The target is the flagellar protein FliT from Lactobacillaceae.

Target sequence: MLSSAAISEIVDGLWLSVTSLLNETNRLKKHSRSQRDYDAVVAERVTPRLAALDELIDWLPTDRLSDAAQTRLAAIRQGMSQLKEDQHRQLDADLLKKRNLDREEGRISRHRRF

Starting minibinder: MSDTEHAKIHMELLFDVAKNADSAKTFRQSLRAARRIAYFFFDDPEEVKALLESLIEEQREQLERYGVPPEEVFEEDA

Backbone model:
Amino acid sequence: MLSSAAISEIVDGLWLSVTSLLNETNRLKKHSRSQRDYDAVVAERVTPRLAALDELIDWLPTDRLSDAAQTRLAAIRQGMSQLKEDQHRQLDADLLKKRNLDREEGRISRHRRF
Amino acid sequence: MSDTEHAKIHMELLFDVAKNADSAKTFRQSLRAARRIAYFFFDDPEEVKALLESLIEEQREQLERYGVPPEEVFEEDA
Repeated sequence: MLSSAAISEIVDGLWLSVTSLLNETNRLKKHSRSQRDYDAVVAERVTPRLAALDELIDWLPTDRLSDAAQTRLAAIRQGMSQLKEDQHRQLDADLLKKRNLDREEGRISRHRRF
Repeated sequence: MSDTEHAKIHMELLFDVAKNADSAKTFRQSLRAARRIAYFFFDDPEEVKALLESLIEEQREQLERYGVPPEEVFEEDA
């Protein structure tokens, strides 16, 4: 049987883990240069970790959580929902086009320094 | 995928969080959560200790940076 302190530590860890994945997916949404690259990184680094987190959240004895832990768990679940949405996110084609044009311009500018 | 496989994946994520932590609070919270998960989901406390010691070895710089004794992280809850 888990103590109240142990449950609190696990909830803190879940929050840190969800936040870490949200930050990573936000970087991917802003910086990926193709849908293929986005999907590949998500499949490798996000999808299996999201599944593990989902299982642990379902395992928690929610009837034993303090009010503070319940509030944190609600935030965790909200972040999980966003991550599940991001697993299958279609990137904006115009945004990808702009990123690739900006990359080419930056590469050309660096070459011309010589 | 078994409960132990999911626990292992989460522990690895928490150690990544600890490695990149920018505060002692975040560093301690991630390691304490990983410790708690390890002792709960794995059967043998001696194997858990060995696993945690191995993973903490990779965190030596962060332990020194934040002044965290490894014993604080490894010990089963008193």

All structures and binding outcomes here are model predictions, so experiments could tell a different story.

## H6K

After H6K, the binder is predicted to bind more loosely than the starting design, our first template. His6, in the binder's first helix, rests against the target's Ala52 and Glu55. Lysine keeps both contacts and adds a salt bridge to Glu55. That sounds helpful, so the contacts don't explain the loss.

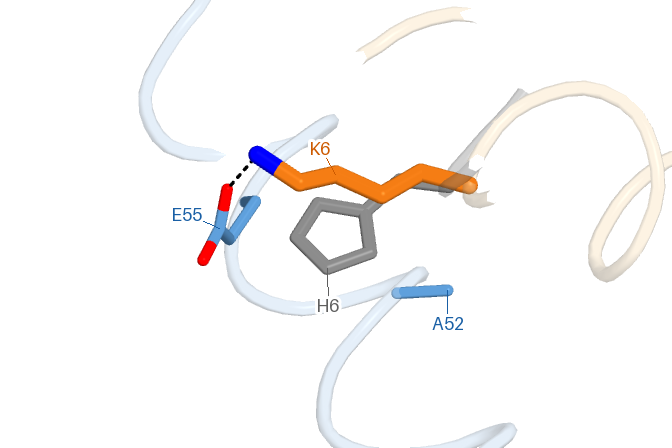
H6K beside target Ala52 and Glu55, with the old side chain in gray, the new one in orange and target residues in blue. Each close-up shows one of several predicted models, with close polar atoms joined by dashes; the text counts only contacts that most of the models share.

## H6N

What H6N does, basically, is leave predicted binding as it was. Asparagine meets the same target residues, Ala52 and Glu55, which suggests that the histidine ring is dispensable.

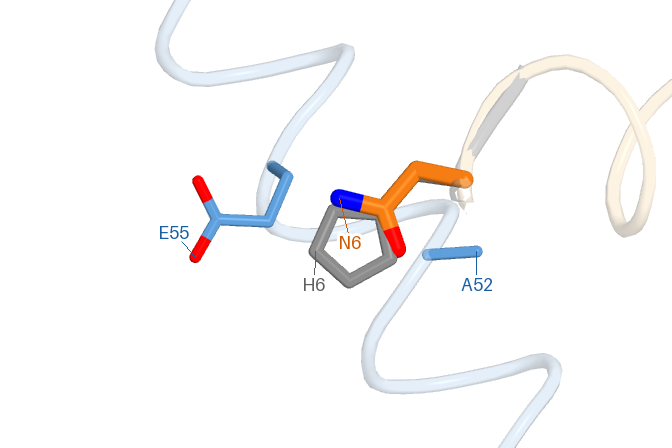
H6N with target Ala52 and Glu55.

## L14F

Judged against the template, the L14F variant's modelled hold on the target is far looser. The binder's Leu14, in the first helix, lies against target Gly13. Phenylalanine also reaches the target's Leu14 and Leu56, but binder His6 and Ile9 lose contact with target Ala52, and Ile9 with Arg49 too. Glycine lets helices approach closely, and a bulky ring may disturb that fit.

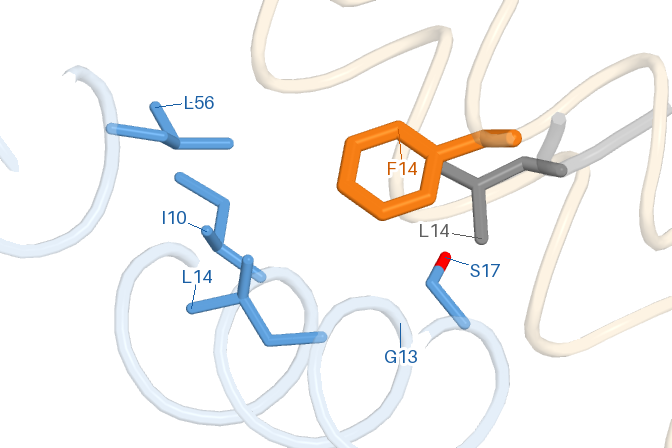
L14F among target Ile10, Gly13, Leu14, Ser17 and Leu56.

## F40L

F40L likely favors complex formation. In the binder's second helix, Phe40 touches target Leu2 and Trp59, whereas leucine sits against Ala6 and Glu9. The binder shifts, gaining hydrogen bonds from its Asp3 to target Trp59 and its His6 to Glu55, while giving up contacts with Ala52 and Arg49. A smaller hydrophobic side chain may let it settle more comfortably. This variant becomes the template.

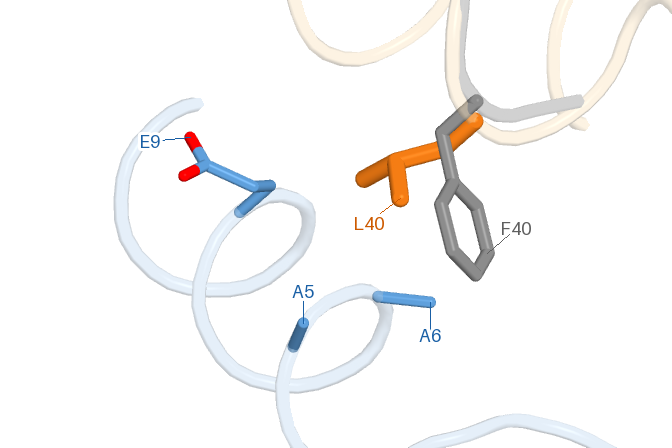
F40L with target Ala5, Ala6 and Glu9, the old binder overlaid on the new pose.

## R36G

The predicted outcome of R36G is a loss of binding. Arg36, in the binder's second helix, lies along target Glu9 and forms a salt bridge with it. Glycine only grazes target Ile10, and binder Ile37 and Leu40 also lose Glu9. The missing side chain probably accounts for this, though glycine can also destabilize a helix.

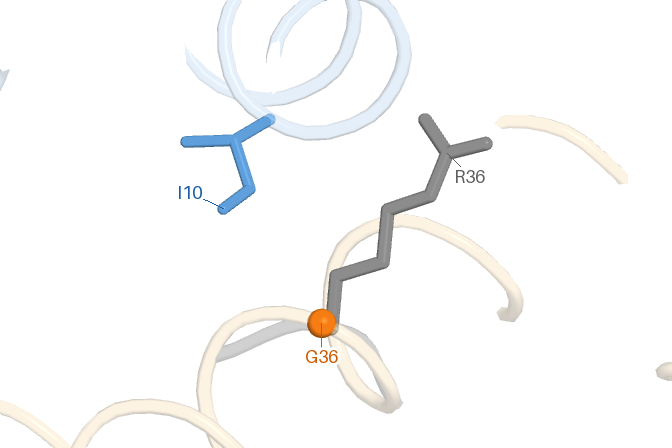
R36G near target Ile10, the old binder overlaid on the new pose.

## D77P

With D77P, the model sees no real change from the template. Position 77 is in the binder's C-terminal tail, where neither aspartate nor proline makes lasting contact with the target. Binder Ile37 loses target Glu9 and Ile10 at no apparent cost.

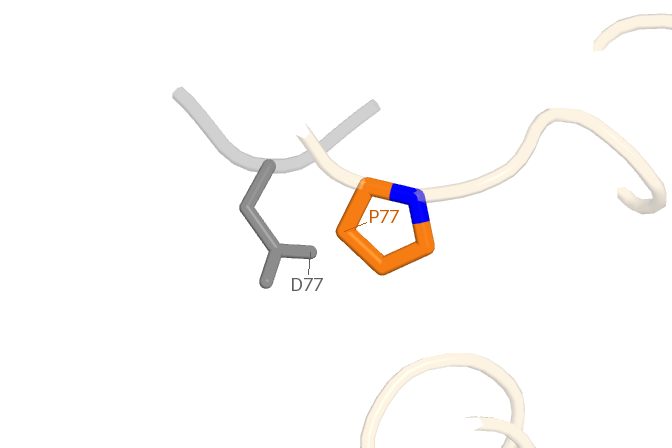
D77P, with no target residue close enough to draw.

## A78Q

After A78Q, the binder likely binds as before. This is its last residue, and the longer, polar glutamine finds no steady partner on the target, just as alanine finds none.

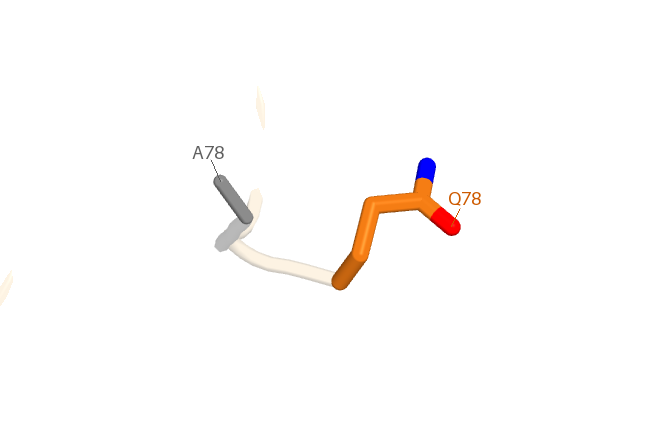
A78Q, the old binder overlaid on the new pose, with no target residue close enough to draw.

## M1F

M1F essentially leaves predicted binding where it was. At the binder's N-terminus, methionine brushes target Glu55, and phenylalanine leans on it more fully. A ring probably has little to gain against a charged side chain.

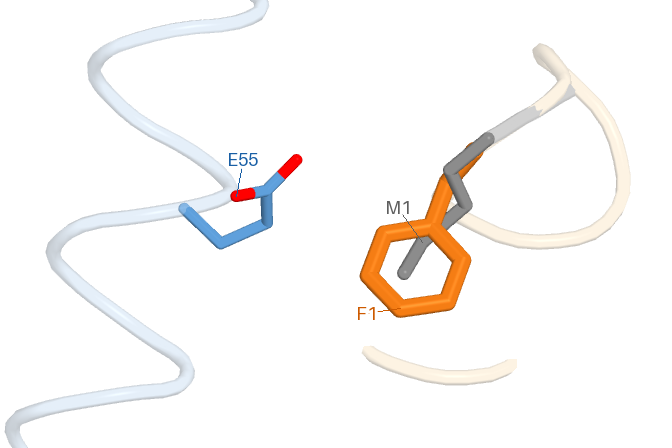
M1F beside target Glu55.

## I9V

Compared with the template, the I9V variant's computed grip is neither firmer nor looser. Ile9, in the binder's first helix, touches target Leu56. Valine is one carbon smaller but preserves this hydrophobic contact, which seems to be enough.

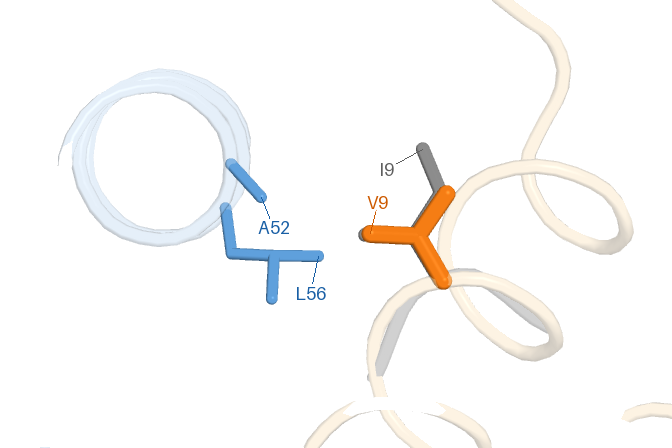
I9V with target Ala52 and Leu56.

## V17S

V17S likely leaves complex formation unaffected. Val17, in the binder's first helix, sits against target Ser17 and Ser20, while serine only skims those two and Leu16. Valine's contacts with these small polar residues seem to matter little. The salt bridge from binder Arg36 to target Glu9 also disappears, without an evident penalty.

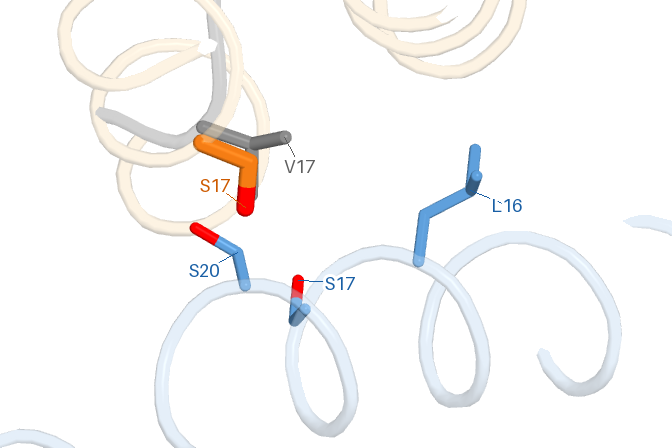
V17S with target Leu16, Ser17 and Ser20.

## R36Y

The expected result of R36Y is weaker binding. Tyrosine covers target Ala6, Glu9 and Ile10 but cannot replace arginine's salt bridge to Glu9. The binder also shifts, taking its Asp3 away from target Trp59 and close to the like-charged Glu55. Since the bridge can lapse harmlessly in V17S, shape probably matters here along with charge.

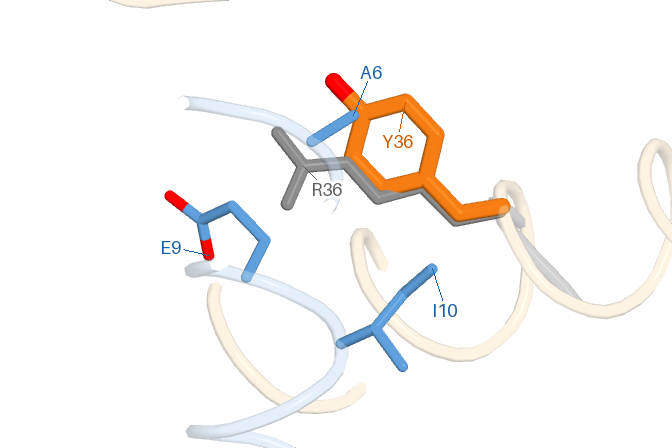
R36Y with target Ala6, Glu9 and Ile10, the old binder overlaid on the new pose.

## F41H

F41H comes out level with the template in predicted binding. Phe41, in the binder's second helix, touches target Leu2, Ala6, Ile10 and Trp59. Histidine keeps only Trp59, and the binder's Arg36 and Ile37 lose interactions with target Glu9. A ring beside the tryptophan may be sufficient, though the contacts don't show why so much can go.

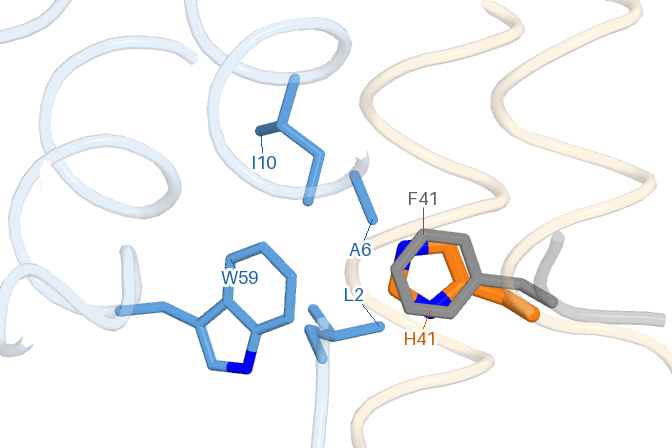
F41H with target Leu2, Ala6, Ile10 and Trp59.

## S30A

After S30A, the binder is expected to bind about as tightly as before. Serine and alanine, at this spot in its second helix, both make only glancing contact with target Leu16, so the hydroxyl seems unnecessary. Binder Arg36 and Ile37 again lose interactions with target Glu9 without a visible cost.

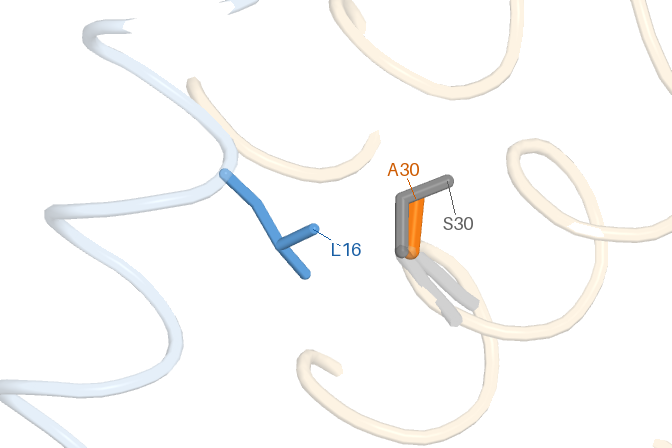
S30A near target Leu16.

## H6A

What H6A does is boost predicted binding. In the template, binder His6 hydrogen-bonds to target Glu55 and touches Leu56 and Trp59. Alanine nestles against Ala52 and Glu55, and the binder shifts so that its Met1 meets target Ala51 and Ala52. A small, helix-friendly residue may suit this approach to the target helix, enough to outweigh the lost hydrogen bond and binder Asp3's move from target Trp59 toward Glu55. This variant is the new template, carrying F40L and H6A.

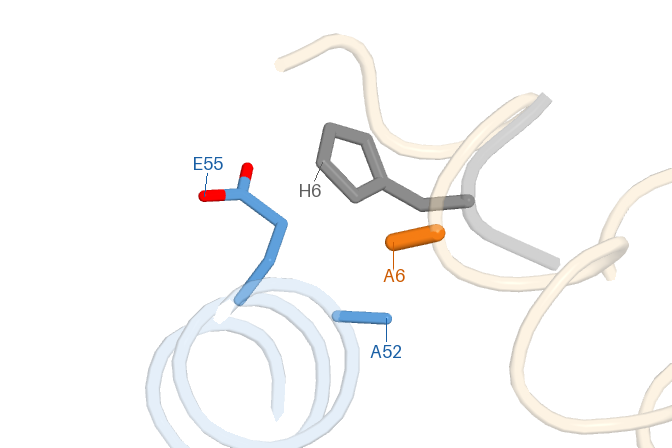
H6A with target Ala52 and Glu55, the old binder overlaid on the new pose.

## R36V

Next to the template, the R36V variant has a looser predicted hold. Binder Arg36 now lies across target Ala6 and Ile10 while pairing with Glu9. Valine touches all three but has no charge, and the binder's Arg32 and Arg35 lose their salt bridges to Glu9 as well. Hydrophobic contact alone appears to be a poor substitute.

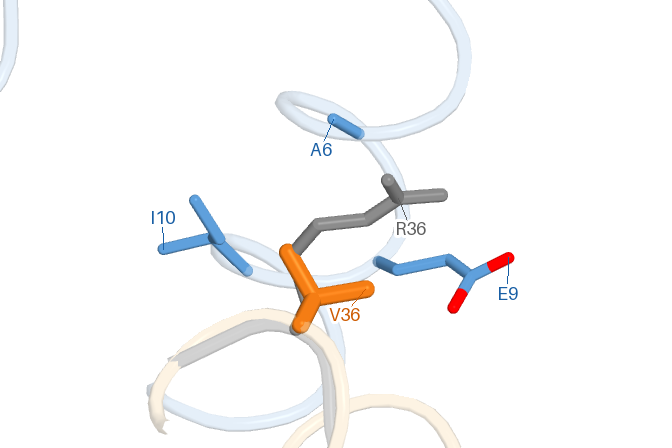
R36V with target Ala6, Glu9 and Ile10.

## L40Y

L40Y likely disfavors complex formation. Binder Leu40 now touches target Leu2 and Ile10. Tyrosine trades Ile10 for Trp59, giving the same contacts as the original phenylalanine. Both aromatic residues fare worse than leucine, which suggests that a ring fits this site poorly.

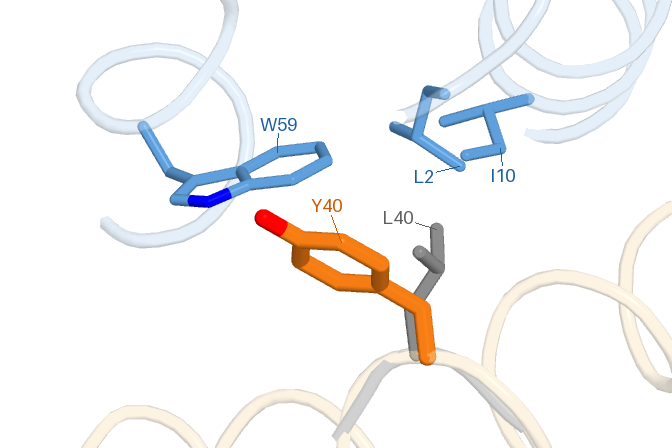
L40Y with target Leu2, Ile10 and Trp59.

## S30L

The modelled outcome of S30L is a loss of binding. Leucine presses on target Leu16, which serine hardly reaches, and binder Asp16 gains a salt bridge to target Arg45. However, the second helix loses Arg35's bridge to target Glu9, Leu40's contact with Ile10 and some of Gln29's contact with Asp12. As alanine is tolerated, the extra bulk may be nudging this helix out of place.

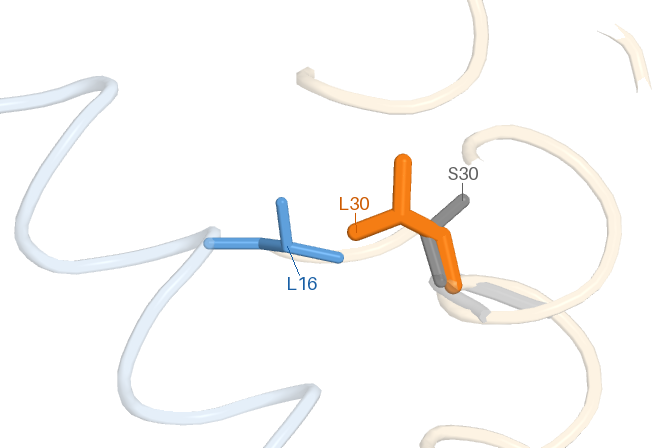
S30L beside target Leu16.

## R36G with Ala6 in place

On the current template, R36G is a large step back in predicted binding. Glycine gives up the salt bridge to target Glu9 and the contact with Ala6, and only brushes Ile10. Binder Gln29 also loses its hydrogen bond to target Asp12, and Leu40 loses Ile10. Arginine's long, charged side chain seems to help seat the second helix.

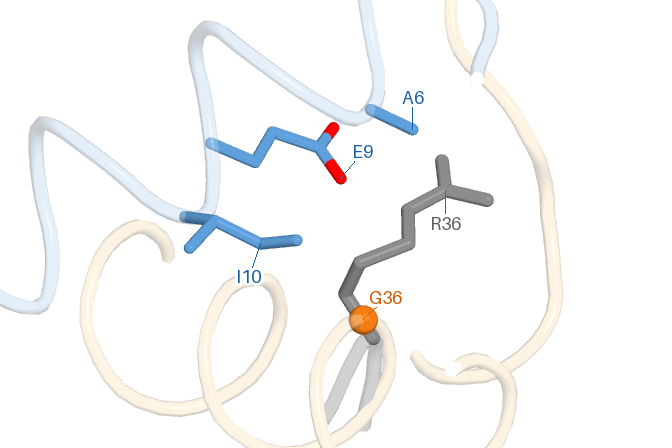
R36G with target Ala6, Glu9 and Ile10.

## L40I

After L40I, the binder likely binds much as it did. Isoleucine keeps leucine's contact with target Leu2 and swaps Ile10 for Trp59. Tyrosine makes that same swap and does worse, so side-chain size and shape probably matter more than which partner is touched.

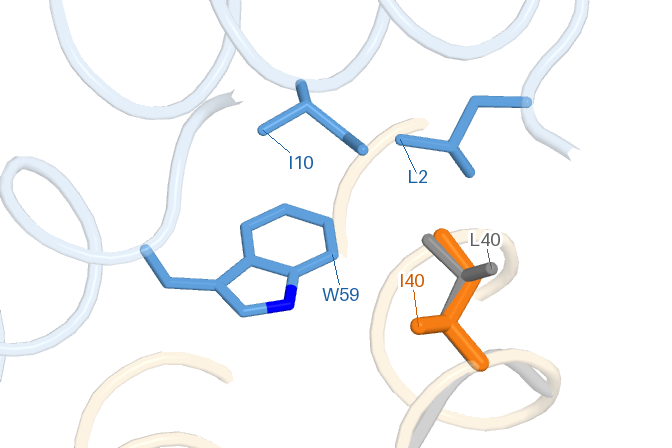
L40I with target Leu2, Ile10 and Trp59.

## The final design

The best design carries F40L and H6A. It is predicted to bind far better than the starting design, and the model is confident in its interface.

Final sequence: MSDTEAAKIHMELLFDVAKNADSAKTFRQSLRAARRIAYLFFDDPEEVKALLESLIEEQREQLERYGVPPEEVFEEDA

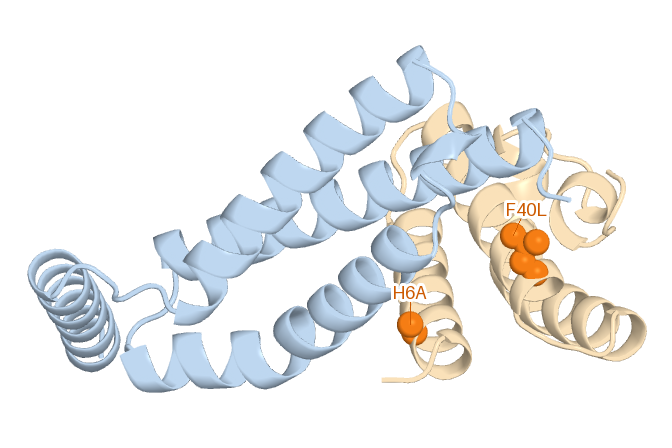
The final complex, with the target in pale blue, the binder in pale orange and the side chains that differ from the start as orange spheres.

## What FliT wants from a binder

The predictions favor two helices lying closely against the target. On the binder's first helix, they favor alanine at position 6, facing target Ala52 and Glu55, and leucine over phenylalanine at 14, facing Gly13. Binder His10 hydrogen-bonds to target Ser17, Leu13 touches Leu21, and Asp16 pairs with Arg49, though these three positions are untested.

On the second helix, they favor arginine at 36, which covers target Ala6 and Ile10 and joins binder Arg32 and Arg35 around Glu9. Position 40 does best with leucine or isoleucine beside target Leu2, and position 30 with serine or alanine beside Leu16. Position 41 accepts phenylalanine or histidine against Trp59. The mutations tried at binder positions 1, 9, 17, 77 and 78 make little difference.

The predictions argue against lysine at 6, aromatic rings at 14 and 40, leucine at 30, and glycine, valine or tyrosine at 36. On this target, a side chain that fits tends to do better than one that simply adds contacts.